Editing a minibinder against bacterial GlcNAc-PI de-N-acetylase

The target was a bacterial GlcNAc-PI de-N-acetylase, or possibly one domain of it: MRHAGVKEPMRILALGAHPDDIEVGCGGTLIKYAENGHRIFLMVMTQGGAGGNVSVRRKEQERSAKLLQAEEVFWGGYRDTEVPLGRDLIQTVEEIVRKIDPHFIFVHYHDDTHQDHRHLAMSTITATRYTKNVLFYEGPTTQNFAPTVFVDIQQALDRKIQALEAHASQVQKTNIEGISIADLVRSSAHFRGIQGRVKTAEGFLPLRLFINIGV

The starting binder was a 68-residue minibinder: MELYFLKFDDVSHFFFYYKDENGDNELYFMAKLSRNRDTGSYRLEIGAVLYKKGEIVDYFYAEETFYL

In silico complex, binder last:
């Protein structure tokens, strides 16, 4: 009678420097993992204090995490714009990686105009040397991103937008009144869909991607 | 129907969305211009997709790297 679609739930860890980074980069992918019975964990390095009120942004991230069905949000405890490059950040990420023992890790691509994104990406490469699946996501400040891995998010796009819109203090902070970051994200999904041969997609670059043929 | 422009640091995003009165035809256009800080080069990606009744009927994608 009982044939679950997922016999062995996976553990998925997504890393972001600031509140909303994860949702922009891989929110649709995380929704699909959660809807298929997998366990979602978020790690956010700062509370986004340079871009707004920290208590507001923390609450927004926690609300979004509920919409993503994330099991837990871990906080790195760094100040916005001050995510370091070096041993301290590597150890901070390693602690969570050891605790979760994730099957998949998602993090910012390392070519990015934002210092915090670059530092987190570089430190994560070192901190995840024993994890088989590590994928880079893109965001609005990402550069030279030519993705080769795609996740079809057609069934998750609306929920991705809802999770992003939980960051109410942030989504309207654009140079055009009435045009939000959510509008950009929706268009970007169609853009990557072209490359992925689907209607809408999230695109990734692998550091490592293990293809498991057989059980 | 307008071409929208959003800029985040040195990364510029251009996009526009059109849907006709019936909702049968949709057009998505997007372009992304970014700069490689190490080389000083620029990378332009452009894409568009035309849907008719939810099915792709035409598309293009192009990219180029260049210097100013």

The binder laid its β-strands across a target helix bearing Leu184, Ser187, His190, Phe191 and Ile194. Target loops around Pro140, Ile176 and Lys199 completed the site. All structures and binding outcomes here were computed, and none was measured. Each candidate was made from the best design so far, called the parent, and compared with it.

1. The first candidate changed glycine 54 to aspartate and isoleucine 56 to methionine. The loop glycine had grazed target Lys199, and the isoleucine, on strand 5, had grazed Val198. Predicted affinity improved, and both edits were kept. Asp54 formed a salt bridge with Lys199, while Met56 still only brushed Val198 and binder Tyr51 lost its hydrogen bond to target His190. The charge pair may have helped, but neither edit was tested alone.

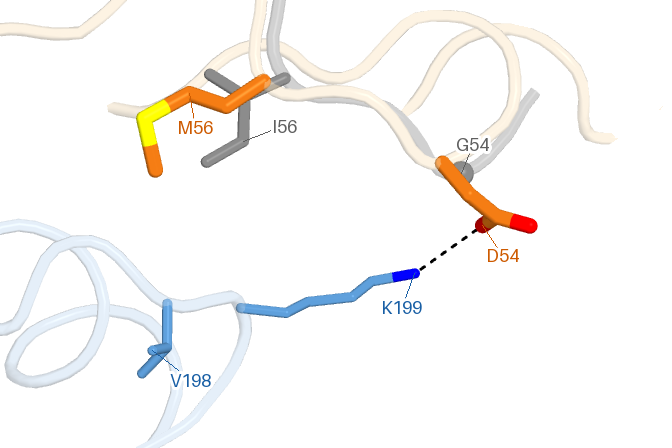
Glycine 54 to aspartate and isoleucine 56 to methionine near target Val198 and Lys199, with old side chains gray, new ones orange and target residues blue. The close-ups each come from a single predicted structure, whose polar contacts are dashed; the text goes by what most predictions agree on, which may be fewer bonds.

2. Tyrosine 51 to alanine replaced a strand 4 residue that lay against target Lys199 and hydrogen-bonded to its backbone. The predicted outcome was a loss of binding, so the parent stayed. Alanine scarcely reached Lys199, suggesting that the long ring and its hydroxyl were needed to span the gap.

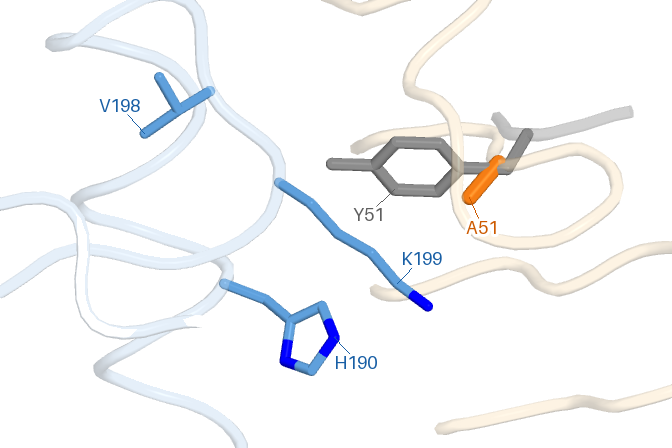
Tyrosine 51 to alanine, with target His190, Val198 and Lys199.

3. Phenylalanine 5 to tyrosine altered a strand 1 residue whose backbone hydrogen-bonded to target Asn175. The computed verdict was essentially unchanged binding, and the edit was set aside. Tyr5 made only glancing contact with target Asn175 and Ile176, so the added hydroxyl apparently offered little.

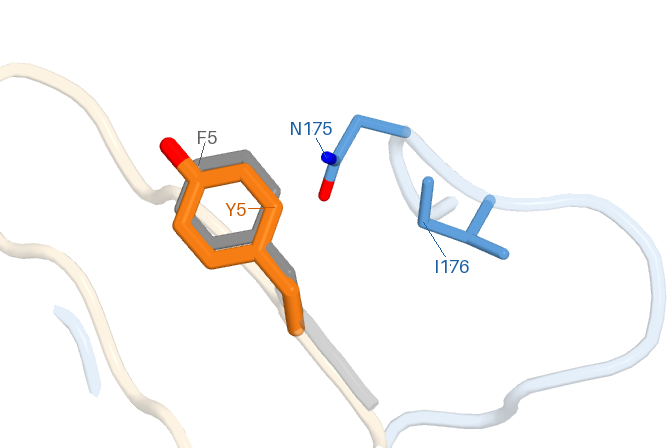
Phenylalanine 5 to tyrosine, with target Asn175 and Ile176.

4. Tyrosine 28 to phenylalanine removed the hydroxyl from a strand 3 residue that touched and hydrogen-bonded to target His190. The candidate was predicted to bind better and became the parent. Phe28 lay against target Ser187, His190, Phe191 and Ile194, and binder Tyr51 regained its contact and hydrogen bond with His190. In this parent, the plain ring may have settled better on the helix while freeing His190 for Tyr51.

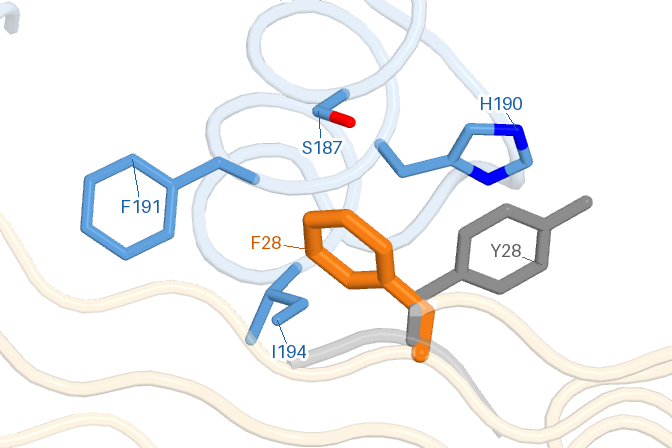
Tyrosine 28 to phenylalanine, with target Ser187, His190, Phe191 and Ile194.

5. Valine 49 to isoleucine enlarged a strand 4 side chain resting on target Ile194. Predicted affinity declined sharply, and valine stayed. Ile49 still met Ile194, but binder Phe28 no longer did. One extra carbon may have been enough to crowd a neighbor out of a snug fit.

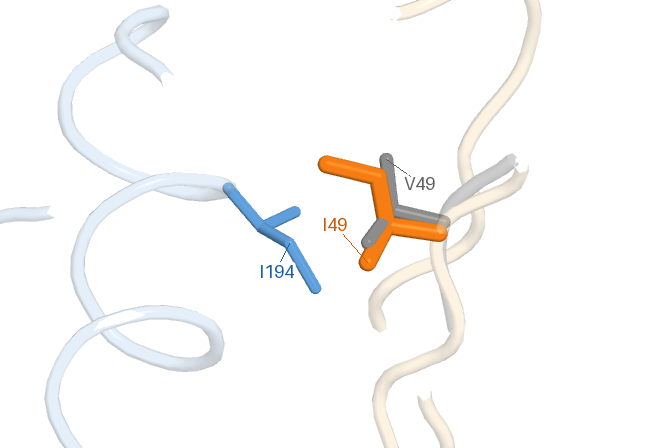
Valine 49 to isoleucine, with target Ile194.

6. Phenylalanine 8 to methionine came with valine 49 to lysine. The strand 1 ring had contacted target Pro140 and Leu184, and the valine Ile194. The modelled outcome was a large loss, and both edits were dropped. Met8 touched target Pro140 and Ile181, while Lys49 met His190 and Ile194 and hydrogen-bonded to the backbones of His190 and Lys199. Binder Phe5, Lys7 and Tyr51 lost hydrogen bonds. Losing the ring or placing a charge beside a hydrophobic surface could each have been costly.

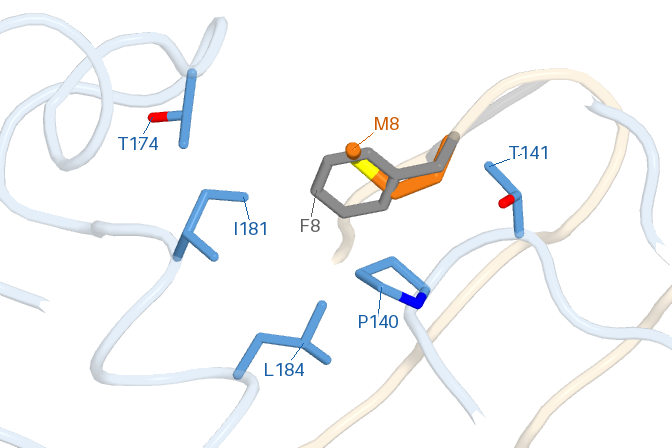
Phenylalanine 8 to methionine, with target Pro140, Ile181 and Leu184.

7. Histidine 13 to tyrosine changed a strand 2 residue that touched target Pro140 and Leu184 and hydrogen-bonded to the Pro140 backbone. The computed verdict was improved binding, and the edit was carried forward. Tyrosine kept those contacts, while binder Leu6 lost its contact with Leu184. The larger ring may have filled the space better, but the contacts did not explain the gain.

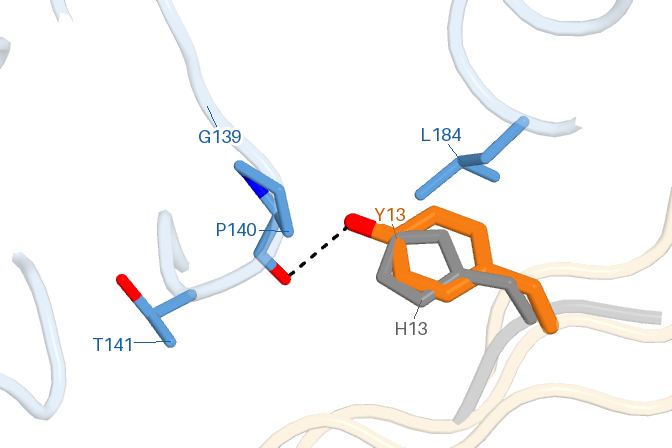
Histidine 13 to tyrosine, with target Pro140 and Leu184.

8. Glycine 47 to alanine added a methyl group where strand 4 skimmed target Phe191 and Ile194. The candidate was expected to bind far worse, so glycine stayed. Ala47 pressed against Phe191, and binder Met56 gained contact with Ile194. More contact need not mean a better fit, and glycine probably left room for the target's ring.

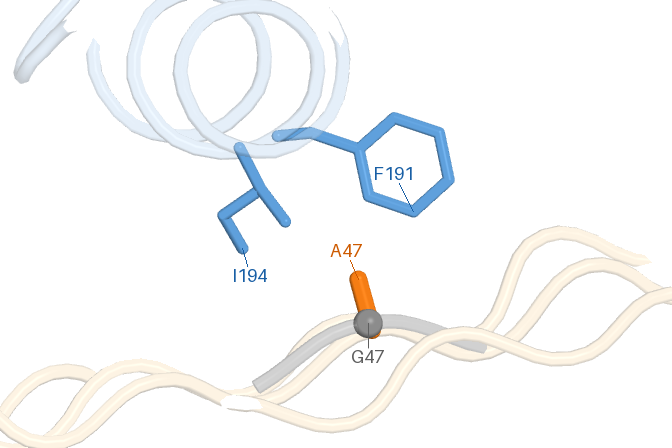
Glycine 47 to alanine, with target Phe191 and Ile194.

9. Glutamate 26 to lysine reversed a strand 3 charge that formed a salt bridge with target Lys199. Predicted affinity declined, and the parent stood. Lys26 found no lasting partner on the target, probably because attraction to Lys199 had become repulsion.

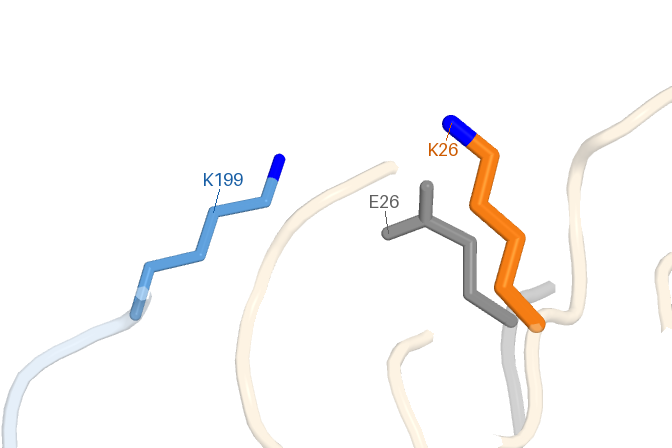
Glutamate 26 to lysine, with target Lys199.

10. Phenylalanine 15 to methionine came with phenylalanine 28 to leucine. Phe15, on strand 2, had covered target Asp183, Leu184 and Ser187, and Phe28 the helix from Ser187 to Ile194. The predicted outcome was weaker engagement, and neither edit was kept. Met15 lost Asp183 and Leu28 lost Phe191 and Ile194, although binder Tyr4 and Ser34 gained contacts. Flat rings probably covered the helix better, but the two effects could not be separated.

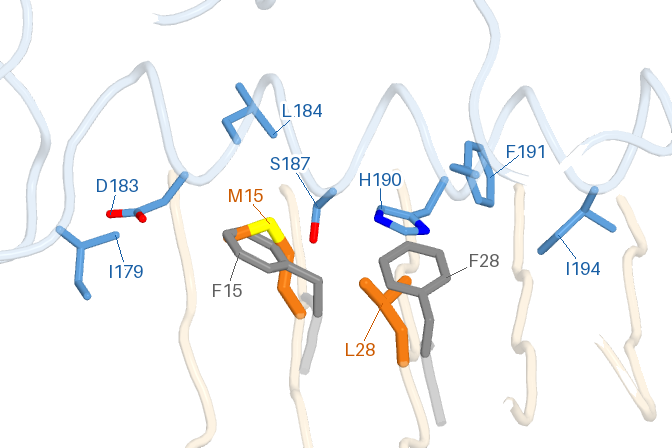
Phenylalanine 15 to methionine and phenylalanine 28 to leucine, with target Asp183, Leu184, Ser187, His190, Phe191 and Ile194.

11. Serine 34 to glutamate lengthened a strand 3 residue that only just reached target Gln143. The computed verdict was improved binding, making this the parent. Glu34 lay along Gln143 and hydrogen-bonded to the backbone of target Asn144. Its extra reach likely let the carboxylate anchor to this polar loop.

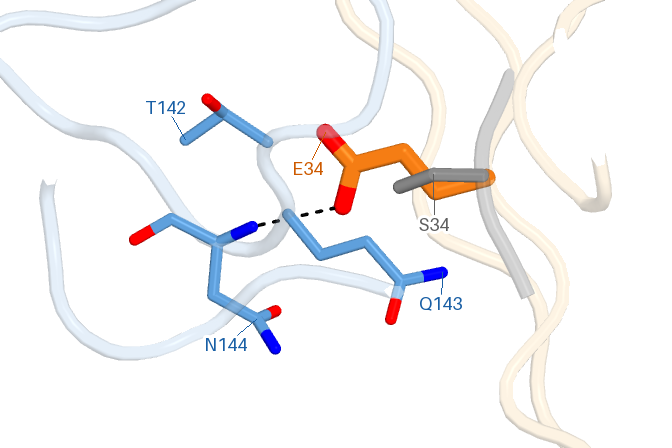
Serine 34 to glutamate, with target Thr142, Gln143 and Asn144.

12. Lysine 32 to arginine changed a strand 3 residue that formed a salt bridge with target Glu138, hydrogen-bonded to the Thr142 backbone and sat near the like-charged Arg192. The candidate was predicted to bind about equally well, and lysine stayed. Arg32 kept the hydrogen bond and the positive neighbor but lost the salt bridge, and binder Met30 lost target Ser188. The contacts did not explain why this cost so little.

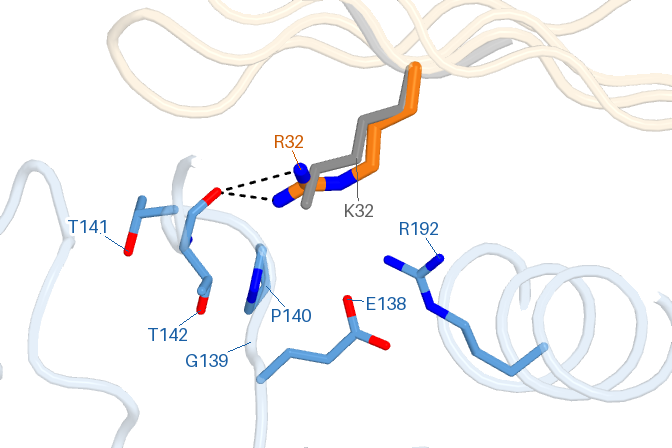
Lysine 32 to arginine, with target Glu138, Thr142 and Arg192.

13. Phenylalanine 28 to tyrosine restored the hydroxyl on the ring touching target Ser187, His190, Phe191 and Ile194. Predicted affinity held roughly steady, and phenylalanine stayed. Tyr28 again touched and hydrogen-bonded to His190, while binder Tyr51 traded His190 for a hydrogen bond to the target's Val198 backbone. That bond may have compensated, so phenylalanine's earlier advantage seemed to depend on the surrounding design.

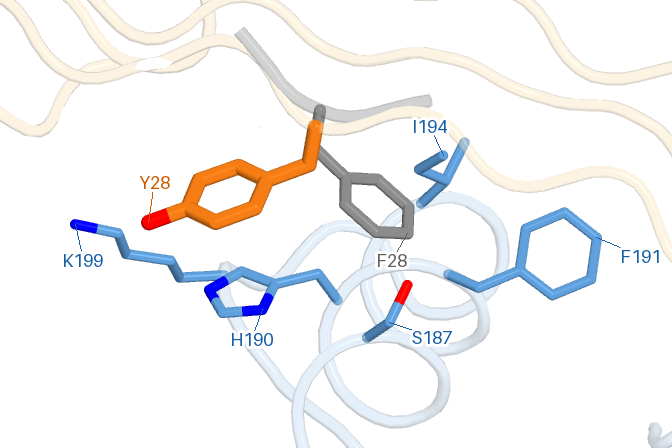
Phenylalanine 28 to tyrosine, with target Ser187, His190, Phe191 and Ile194.

14. Methionine 56 to proline replaced a residue that by now rested against target Arg197. The modelled outcome was a loss of binding, and methionine stayed. Pro56 made no stable target contact, and binder Tyr51 lost its hydrogen bonds to target His190 and Lys199. Proline lacks a backbone amide hydrogen and may have distorted strand 5 and its neighbor.

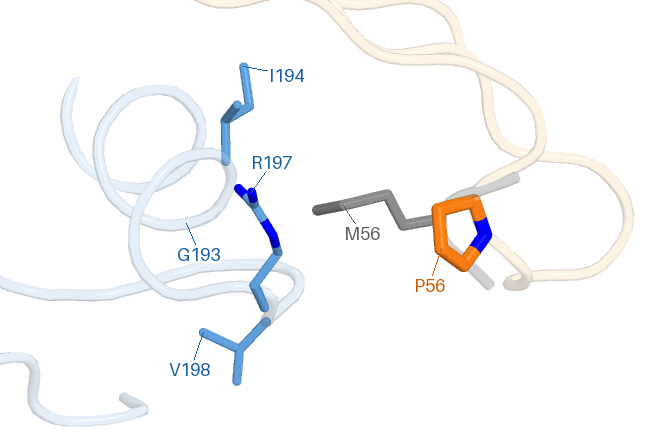
Methionine 56 to proline, with target Arg197 and Val198.

15. Tyrosine 61 to glutamine changed a strand 5 residue that touched target Phe191 and Gln195 and hydrogen-bonded to the latter. The computed verdict was reduced binding, so the parent remained. Gln61 met target Ile194 and Gln195 and hydrogen-bonded to Arg197, while binder Arg43 lost its bond to the target's Phe145 backbone. The new contacts apparently could not replace a ring against Phe191.

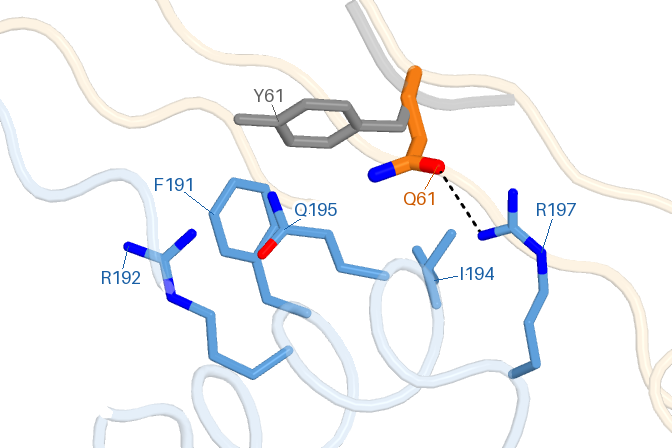
Tyrosine 61 to glutamine, with target Phe191, Ile194, Gln195 and Arg197.

16. Leucine 6 to asparagine altered a strand 1 residue nestled against target Thr174, Ile176 and Ile179. The candidate was predicted to bind far worse and was discarded. Asn6 made only faint contacts, and binder Asp9, Arg43 and Tyr51 also lost interactions. A polar amide probably suited this hydrophobic patch poorly, loosening the wider interface.

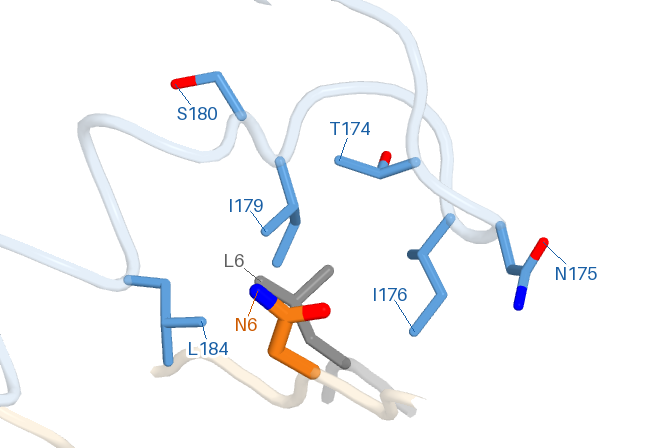
Leucine 6 to asparagine, with target Thr174, Ile176 and Ile179.

17. Arginine 35 to glutamine changed a strand 3 residue whose backbone hydrogen-bonded to target Gln143. Predicted affinity stayed about level, and the parent was retained. Gln35 made the same bond, which presumably depended little on the side chain.

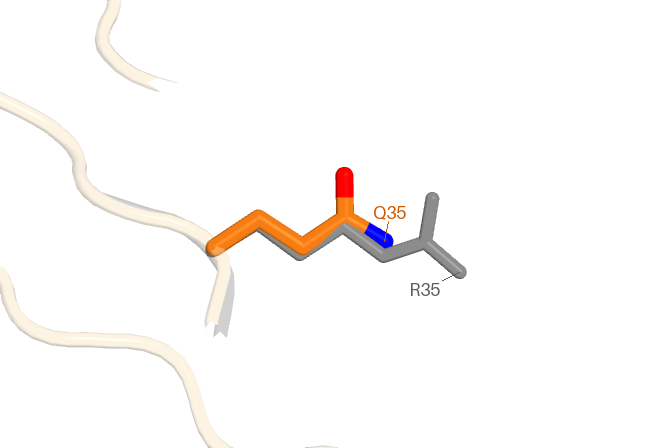
Arginine 35 to glutamine, with no target residue near enough to be drawn.

The best design overall was candidate 11: MELYFLKFDDVSYFFFYYKDENGDNELFFMAKLERNRDTGSYRLEIGAVLYKKDEMVDYFYAEETFYL

It carried Tyr13, Phe28, Glu34, Asp54 and Met56 as its edits. It was predicted to bind far better than the starting design, and its interface was modelled with confidence.

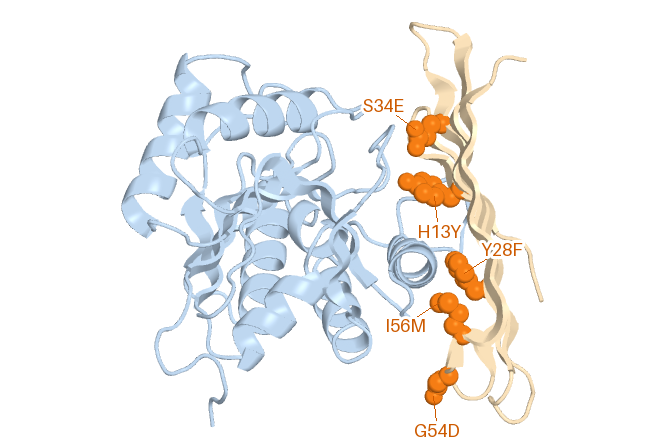
The final complex, with the target pale blue, the binder pale orange and side chains that differ from the start as orange spheres.

The predictions favored a binder with a hydrophobic side chain at position 6 against target Ile176 and Ile179, and tyrosine at 13 beside target Pro140. They favored tyrosines at 51 and 61, which combined ring contact with hydrogen bonding. Rings at 8, 15 and 28 also looked useful, though they were removed only in paired edits, and phenylalanine's edge over tyrosine at 28 depended on the parent. At the rim, the favored design used acidic side chains at 26 and 54 facing target Lys199, and at 34 reaching the target's Asn144 backbone. Positions 5, 32 and 35 tolerated the edits tried. The predictions argued against added bulk at binder Gly47 or Val49, a polar residue at 6, a positive charge at 26 and proline at 56.